The target is the peptide transporter permease SapC from Streptomyces.

Target sequence: MVKIGSLGLWAVAAVGVWHVTQTAKQHRQRVAIDTQIIVQELVQSQEEFPECREMWSVHESLPEDERRLMLHCNRWVNLWALEFRVGVMSQNSLRVHLKDFMRRSAGLLYWERVSQHRDDDARDKVDREFNRIANQAYADSAGPLNSI

Starting binder: NDLDDEIEALELLIDIVESVKQSLRYEYYIFMDFLRELNEDNGGDDDDDDDEEAERFFRRFLKMHNILEEFLEELREILDELRRRRDDDDDDDS

All structures and binding changes here are computed predictions, not experimental observations.

## Mutant 1

Ile16Asn replaced a residue in the binder's first helix that packed against target Ala32 and Thr35. The predicted binding verdict was unfavorable. The mutant could not be placed reliably on the target, suggesting that this position needs a nonpolar side chain.

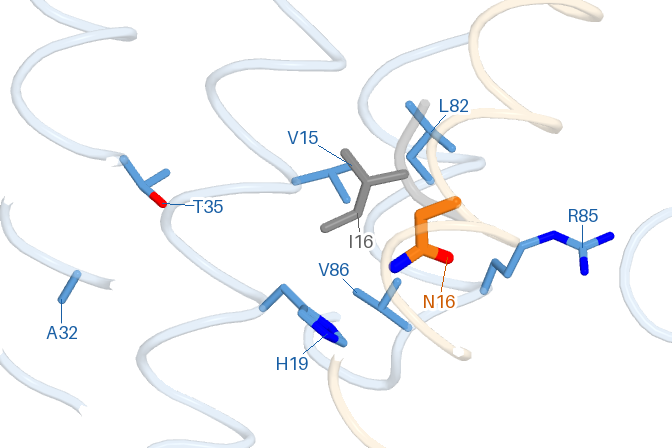
Ile16Asn near target Ala32 and Thr35, with the old side chain gray, the new one orange and target residues blue. In every panel, a dashed line is a polar contact in that particular model; a bond that most other predictions lack is treated as absent in the text.

## Mutant 2

Phe31Leu and Glu37Phe changed first-helix residues that, respectively, grazed target Leu62 and formed a salt bridge with target Arg113. Together they had essentially no effect on predicted binding. Leu31 packed against target Trp56 and Arg67, while Phe37 found no lasting partner. The lost bridge was either dispensable or offset, perhaps by binder Asp15's new bridges to target Arg85 and Arg123.

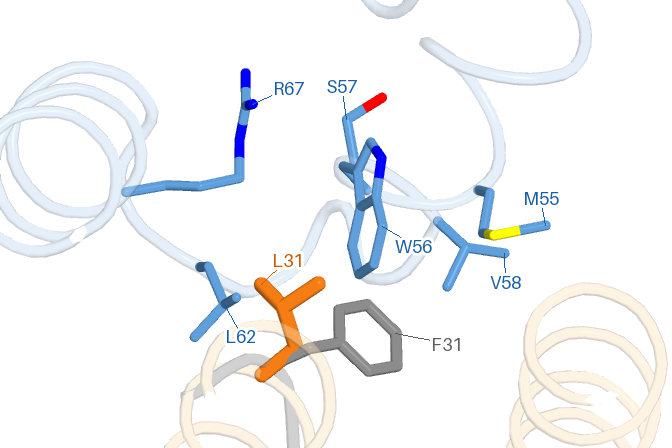
Phe31Leu near target Trp56, Leu62 and Arg67.

## Mutant 3

Leu68Glu put a charge in the second helix, where leucine had brushed target Trp10. Predicted binding held steady against the incumbent, still the starting design. Glu68 made no stable contact, so this position probably contributed little.

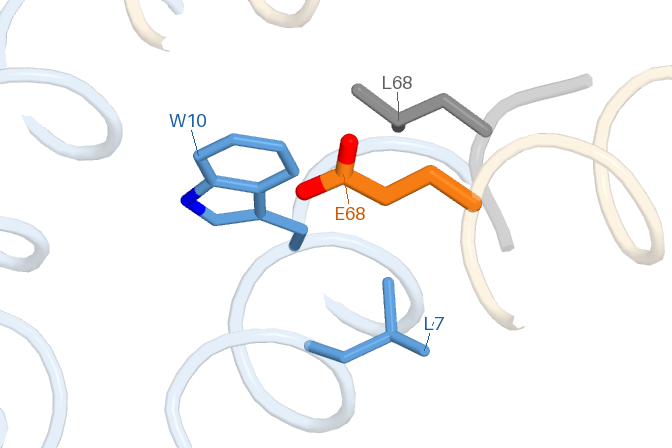
Leu68Glu near target Leu7 and Trp10.

## Mutant 4

Glu8Asp shortened a first-helix side chain that only skimmed target Arg28. The computed verdict was neutral. Asp8 kept the charge but had no consistent partner; apparently there was little to lose.

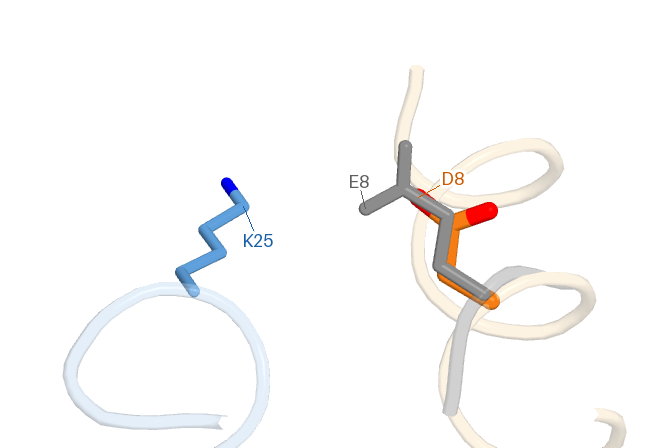
Glu8Asp near target Lys25.

## Mutant 5

Tyr29Glu replaced a first-helix ring lying against target His117. In this binder, it impaired predicted binding. No trustworthy arrangement emerged, plausibly because glutamate lacks the broad, flat surface that tyrosine offers a histidine.

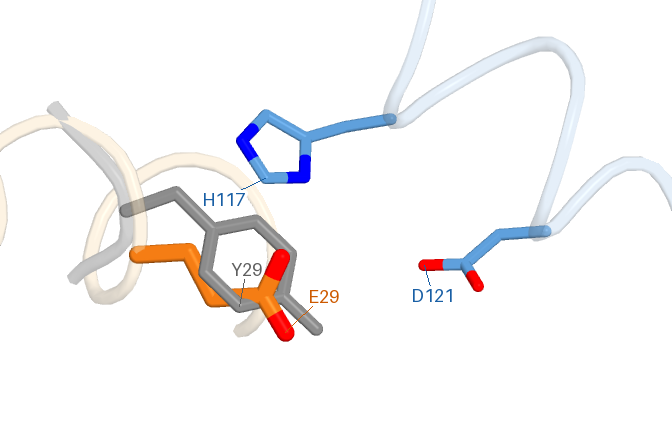
Tyr29Glu near target His117 and Asp121.

## Mutant 6

Tyr29Leu substituted a nonpolar side chain for the same ring beside target His117. Modelled binding deteriorated relative to the incumbent, and the binder's placement was again uncertain. Hydrophobicity alone seemed insufficient; tyrosine's shape or hydroxyl may matter.

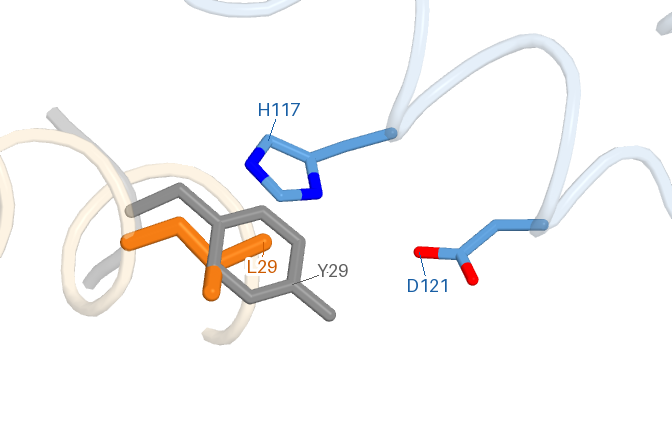
Tyr29Leu near target His117 and Asp121.

## Mutant 7

Ile16Gln and Tyr29His altered both the contact with target Ala32 and Thr35 and that with target His117. The predicted verdict was unfavorable, with no dependable model of the complex. A polar residue at 16 could explain this alone, so histidine's merit at 29 remained unresolved.

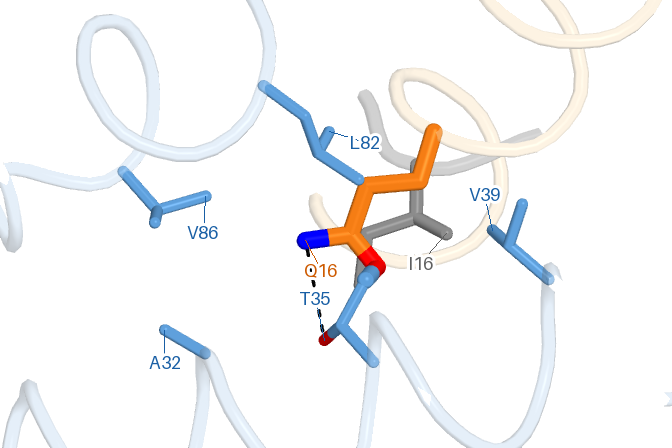
Ile16Gln near target Ala32, Thr35 and Val39.

## Mutant 8

Ile67Phe enlarged a second-helix residue that had scarcely reached target Leu7. It improved predicted binding and became the incumbent. Phe67 itself made no stable contact, but the binder shifted, and its Asp15 bridged to target Arg85 and Arg123. The benefit may have been indirect; the contacts do not settle it.

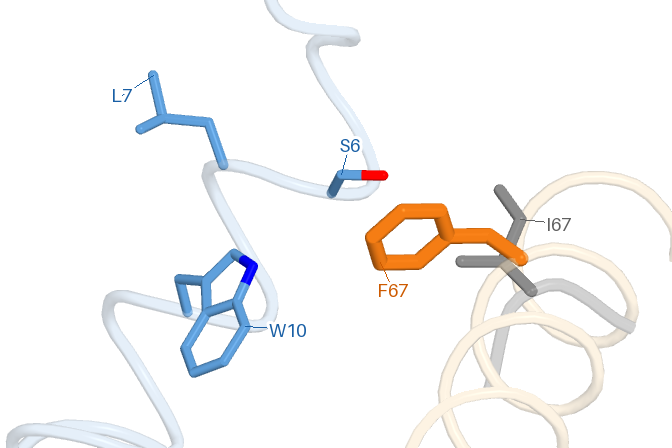
Ile67Phe near target Ser6, Leu7 and Trp10.

## Mutant 9

Asp5Ala, Phe34Met and Lys63Arg came together. Of the old residues, only Phe34, in the first helix, had lasting contacts, with target Trp56, Arg67, Met70 and Arg113. Computed binding improved over the incumbent, and all three were carried forward.

Met34 lay against target Leu62, Glu66 and Arg67, while Ala5 and Arg63 had no stable partners. The binder shifted again: its Ser23 gained hydrogen bonds to target Asn74, and its Asp15 lost its bridges. Flexible methionine may have eased the repositioning, but its share cannot be isolated.

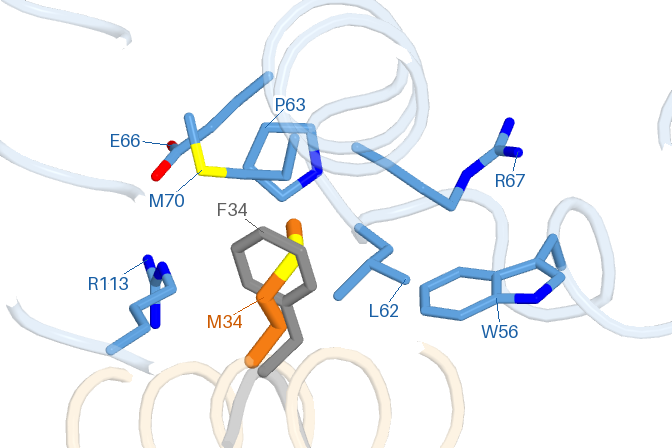
Phe34Met near target Leu62, Glu66 and Arg67.

## Mutant 10

Ser23Thr and Glu27Asp sat a turn apart in the first helix. Ser23 had hydrogen-bonded to target Asn74 and Asn78, while Glu27 rested against target Trp56 and Leu71. The predicted verdict was favorable, making this mutant the incumbent.

Thr23 kept the bond to Asn78 and the backbone bond to Asn74. Asp27 retained the packing and added its own hydrogen bond to Asn74. The shorter acid may fit this polar cluster better, although either mutation could have supplied the gain.

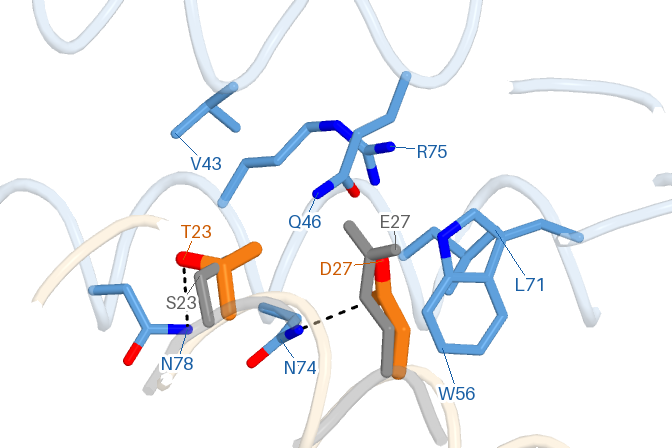
Glu27Asp and Ser23Thr near target Trp56, Leu71, Asn74 and Asn78.

## Mutant 11

Ala5Met and Met34Val changed a residue at the fringe of target Ala24 and Lys25 and one packed against target Glu66 and Arg67. Introduced together, they weakened predicted binding. Met5 reached Lys25, while Val34 touched target Leu62 and Arg113 instead, and binder Asp33 lost a bridge to Arg113. Valine's short reach and poor helix propensity are plausible, though unproven, causes.

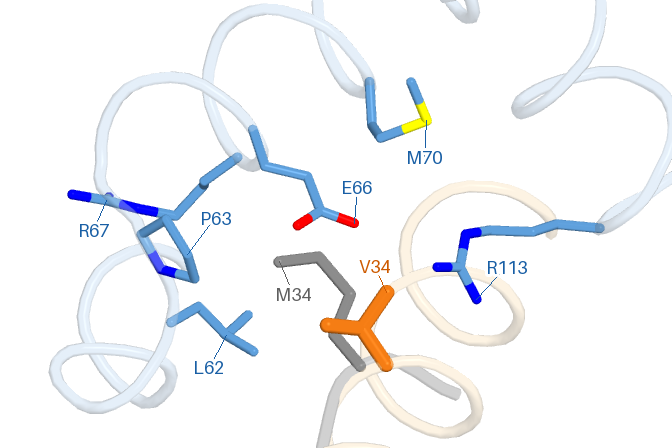
Met34Val near target Leu62, Glu66, Arg67 and Arg113.

## Mutant 12

Glu6Gln, Leu24Ala and Leu38Arg all fell in the first helix. Glu6 had no stable partner, Leu24 packed against target Met55 and Trp56, and Leu38 against the target's loop residues Ser61 and Leu62. Modelled binding stayed about level with the incumbent. Gln6 and Ala24 made no lasting contact, whereas Arg38 kept the loop packing and hydrogen-bonded to Ser61. A gain there may have balanced the loss at 24.

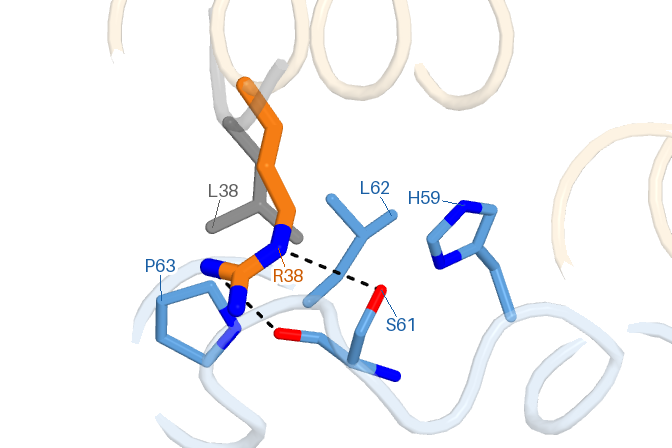
Leu38Arg near target Ser61 and Leu62.

## Mutant 13

Phe31Leu and Met64Ala reduced one side chain in each helix. Phe31 had by now settled against target His59 and Leu62, and Met64 against target Leu9 and Met55. The computed verdict was favorable, and both entered the incumbent.

Leu31 contacted target His59, Arg67 and Leu71, and Ala64 met target Cys52. Binder Ile16 gained packing on target Leu42, and binder Asp27 a hydrogen bond to target Trp56. Less bulk may have allowed closer seating. Because Phe31Leu also appeared in neutral mutant 2, any benefit from it probably depended on context.

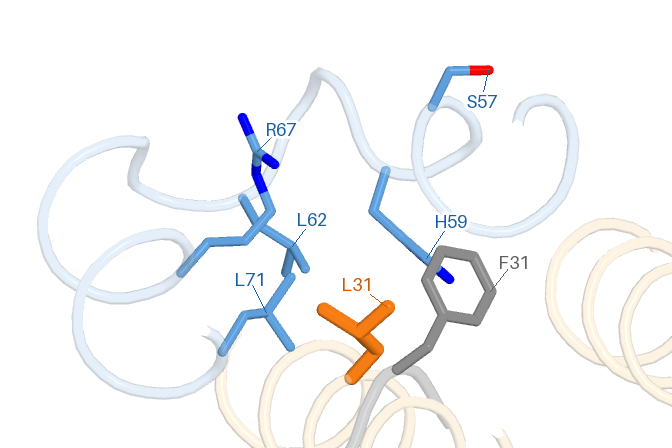
Phe31Leu near target His59, Arg67 and Leu71.

## Mutant 14

Leu24Val and Tyr26Leu trimmed first-helix residues that contacted, respectively, target Met55 and Trp56 and target His117 and Arg118. The pair left predicted binding essentially unchanged. Val24 lost its contacts, and Leu26 kept only Arg118. As in mutant 12, packing at 24 appeared expendable.

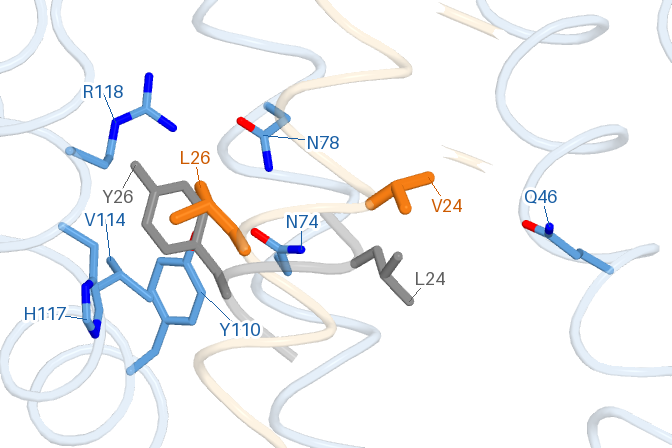
Tyr26Leu and Leu24Val near target Gln46, His117 and Arg118.

## Mutant 15

Asp27Asn was paired with Tyr28Arg. Asp27 had packed against target Trp56 and Leu71, hydrogen-bonded to Trp56 and target Asn74, and formed a salt bridge with target Arg75; Tyr28 merely grazed target Met55. Predicted binding fell below the incumbent's.

The binder shifted, Asn27 retained only Leu71 and Asn74, and Arg28 found no stable partner. Losing the charge beside Arg75 is a likely cause, though Tyr28Arg may have contributed.

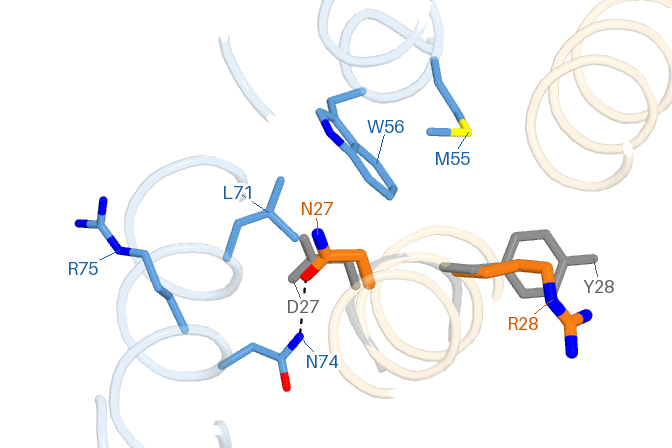
Asp27Asn and Tyr28Arg near target Met55, Trp56, Asn74 and Arg75.

## Mutant 16

Asp27Leu changed the same polar hub, alongside Phe57Tyr and Glu74Val in the second helix. Phe57 had packed against target Met55 and Val58, while Glu74 brushed target Trp10. The modelled verdict was unfavorable.

Leu27 still packed against target Trp56 and Leu71 but could form neither hydrogen bonds nor the salt bridge. Tyr57 made only glancing contacts, Val74 made no stable ones, and binder Thr23 lost its bond to target Asn78. This again suggested that 27 needs an acid, without isolating the effect.

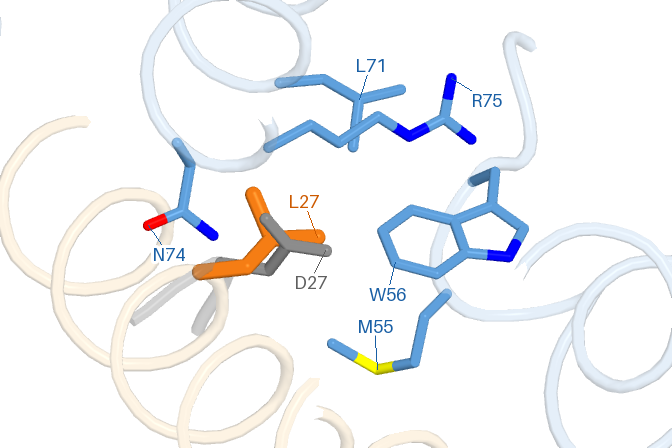
Asp27Leu near target Trp56, Leu71, Asn74 and Arg75.

## Mutant 17

Tyr26Leu and Phe71Lys removed a first-helix ring from target His117 and Arg118 and a second-helix ring from target Leu9, Trp10 and Ala13. They had no appreciable effect on predicted binding. Leu26 again kept Arg118, while Lys71 had no lasting partner. Binder Leu68 now packed against Trp10, perhaps compensating.

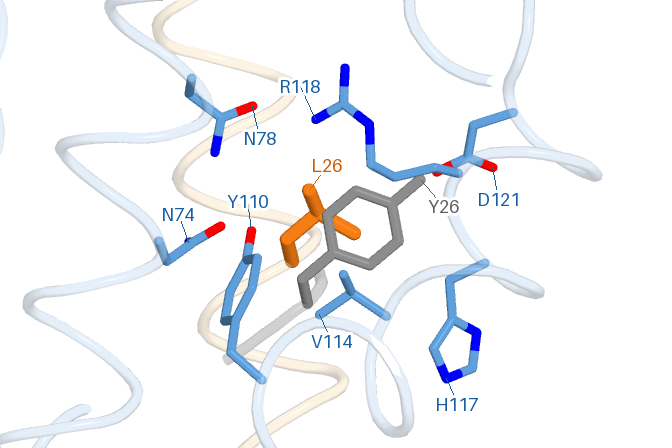
Tyr26Leu near target His117 and Arg118.

## Mutant 18

Asp15Glu, Ile16Val and Val20Met lay along the first helix. Asp15 had touched target Arg85 and Val86; Ile16, target Ile38, Val39 and Leu42; and Val20, target Gln46. Computed binding held steady against the incumbent.

Glu15 kept Val86, Met20 kept Gln46, and Val16 packed against target Val39, Leu42 and Leu82. Unlike the earlier amides at 16, valine presumably preserved the nonpolar character this surface needs.

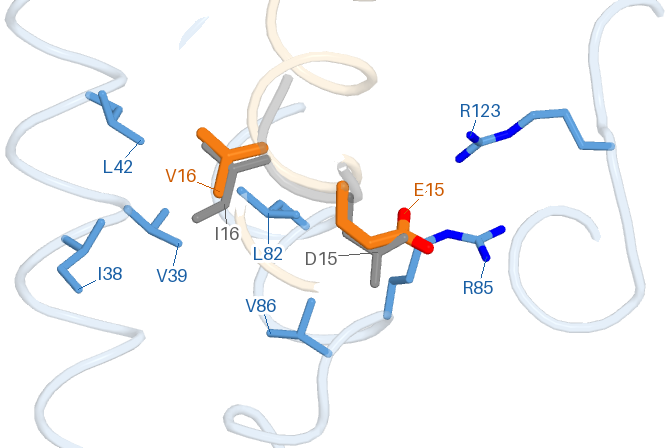
Ile16Val and Asp15Glu near target Val39, Leu42, Leu82 and Val86.

## What the target wants

The best design was mutant 13, carrying Asp5Ala, Ser23Thr, Glu27Asp, Phe31Leu, Phe34Met, Lys63Arg, Met64Ala and Ile67Phe. Its predicted binding was far better than the starting design's, and its interface was modelled with confidence.

Final binder: NDLDAEIEALELLIDIVESVKQTLRYDYYILMDMLRELNEDNGGDDDDDDDEEAERFFRRFLRAHNFLEEFLEELREILDELRRRRDDDDDDDS

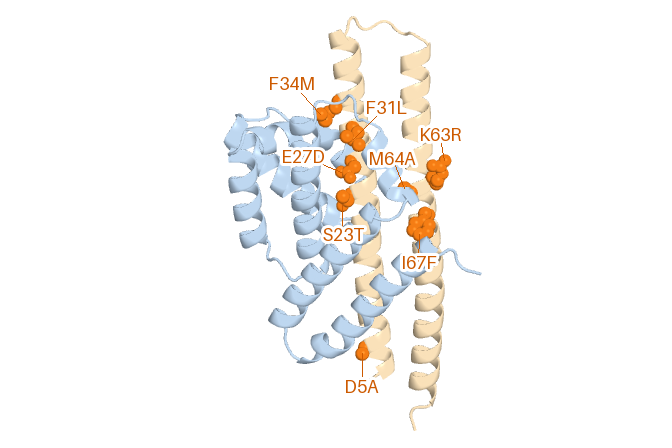
The final complex, with the target pale blue, the binder pale orange and side chains that differ from the start as orange spheres.

The predictions favored an interface carried mainly by the binder's first helix: a branched nonpolar residue at 16 against target Val39 and Leu42, tyrosine at 29 against target His117, and Thr23 and Asp27 engaging target Trp56, Asn74, Arg75 and Asn78. Leu31 and Met34 supplied packing around target Arg67, and Ile30, never varied, contacted target Met70, Tyr110 and Val114. In the second helix, the favored design had a small residue at 64 beside target Cys52 and phenylalanine at 67, which ended up against target Ser6 and Leu9.

Binder positions 8, 24, 26, 37, 38, 68 and 71 appeared more forgiving. The predictions argued against polar residues at 16 and against replacing Tyr29. Less certainly, since other mutations accompanied them, they also disfavored removing the charge at 27 or placing valine at 34.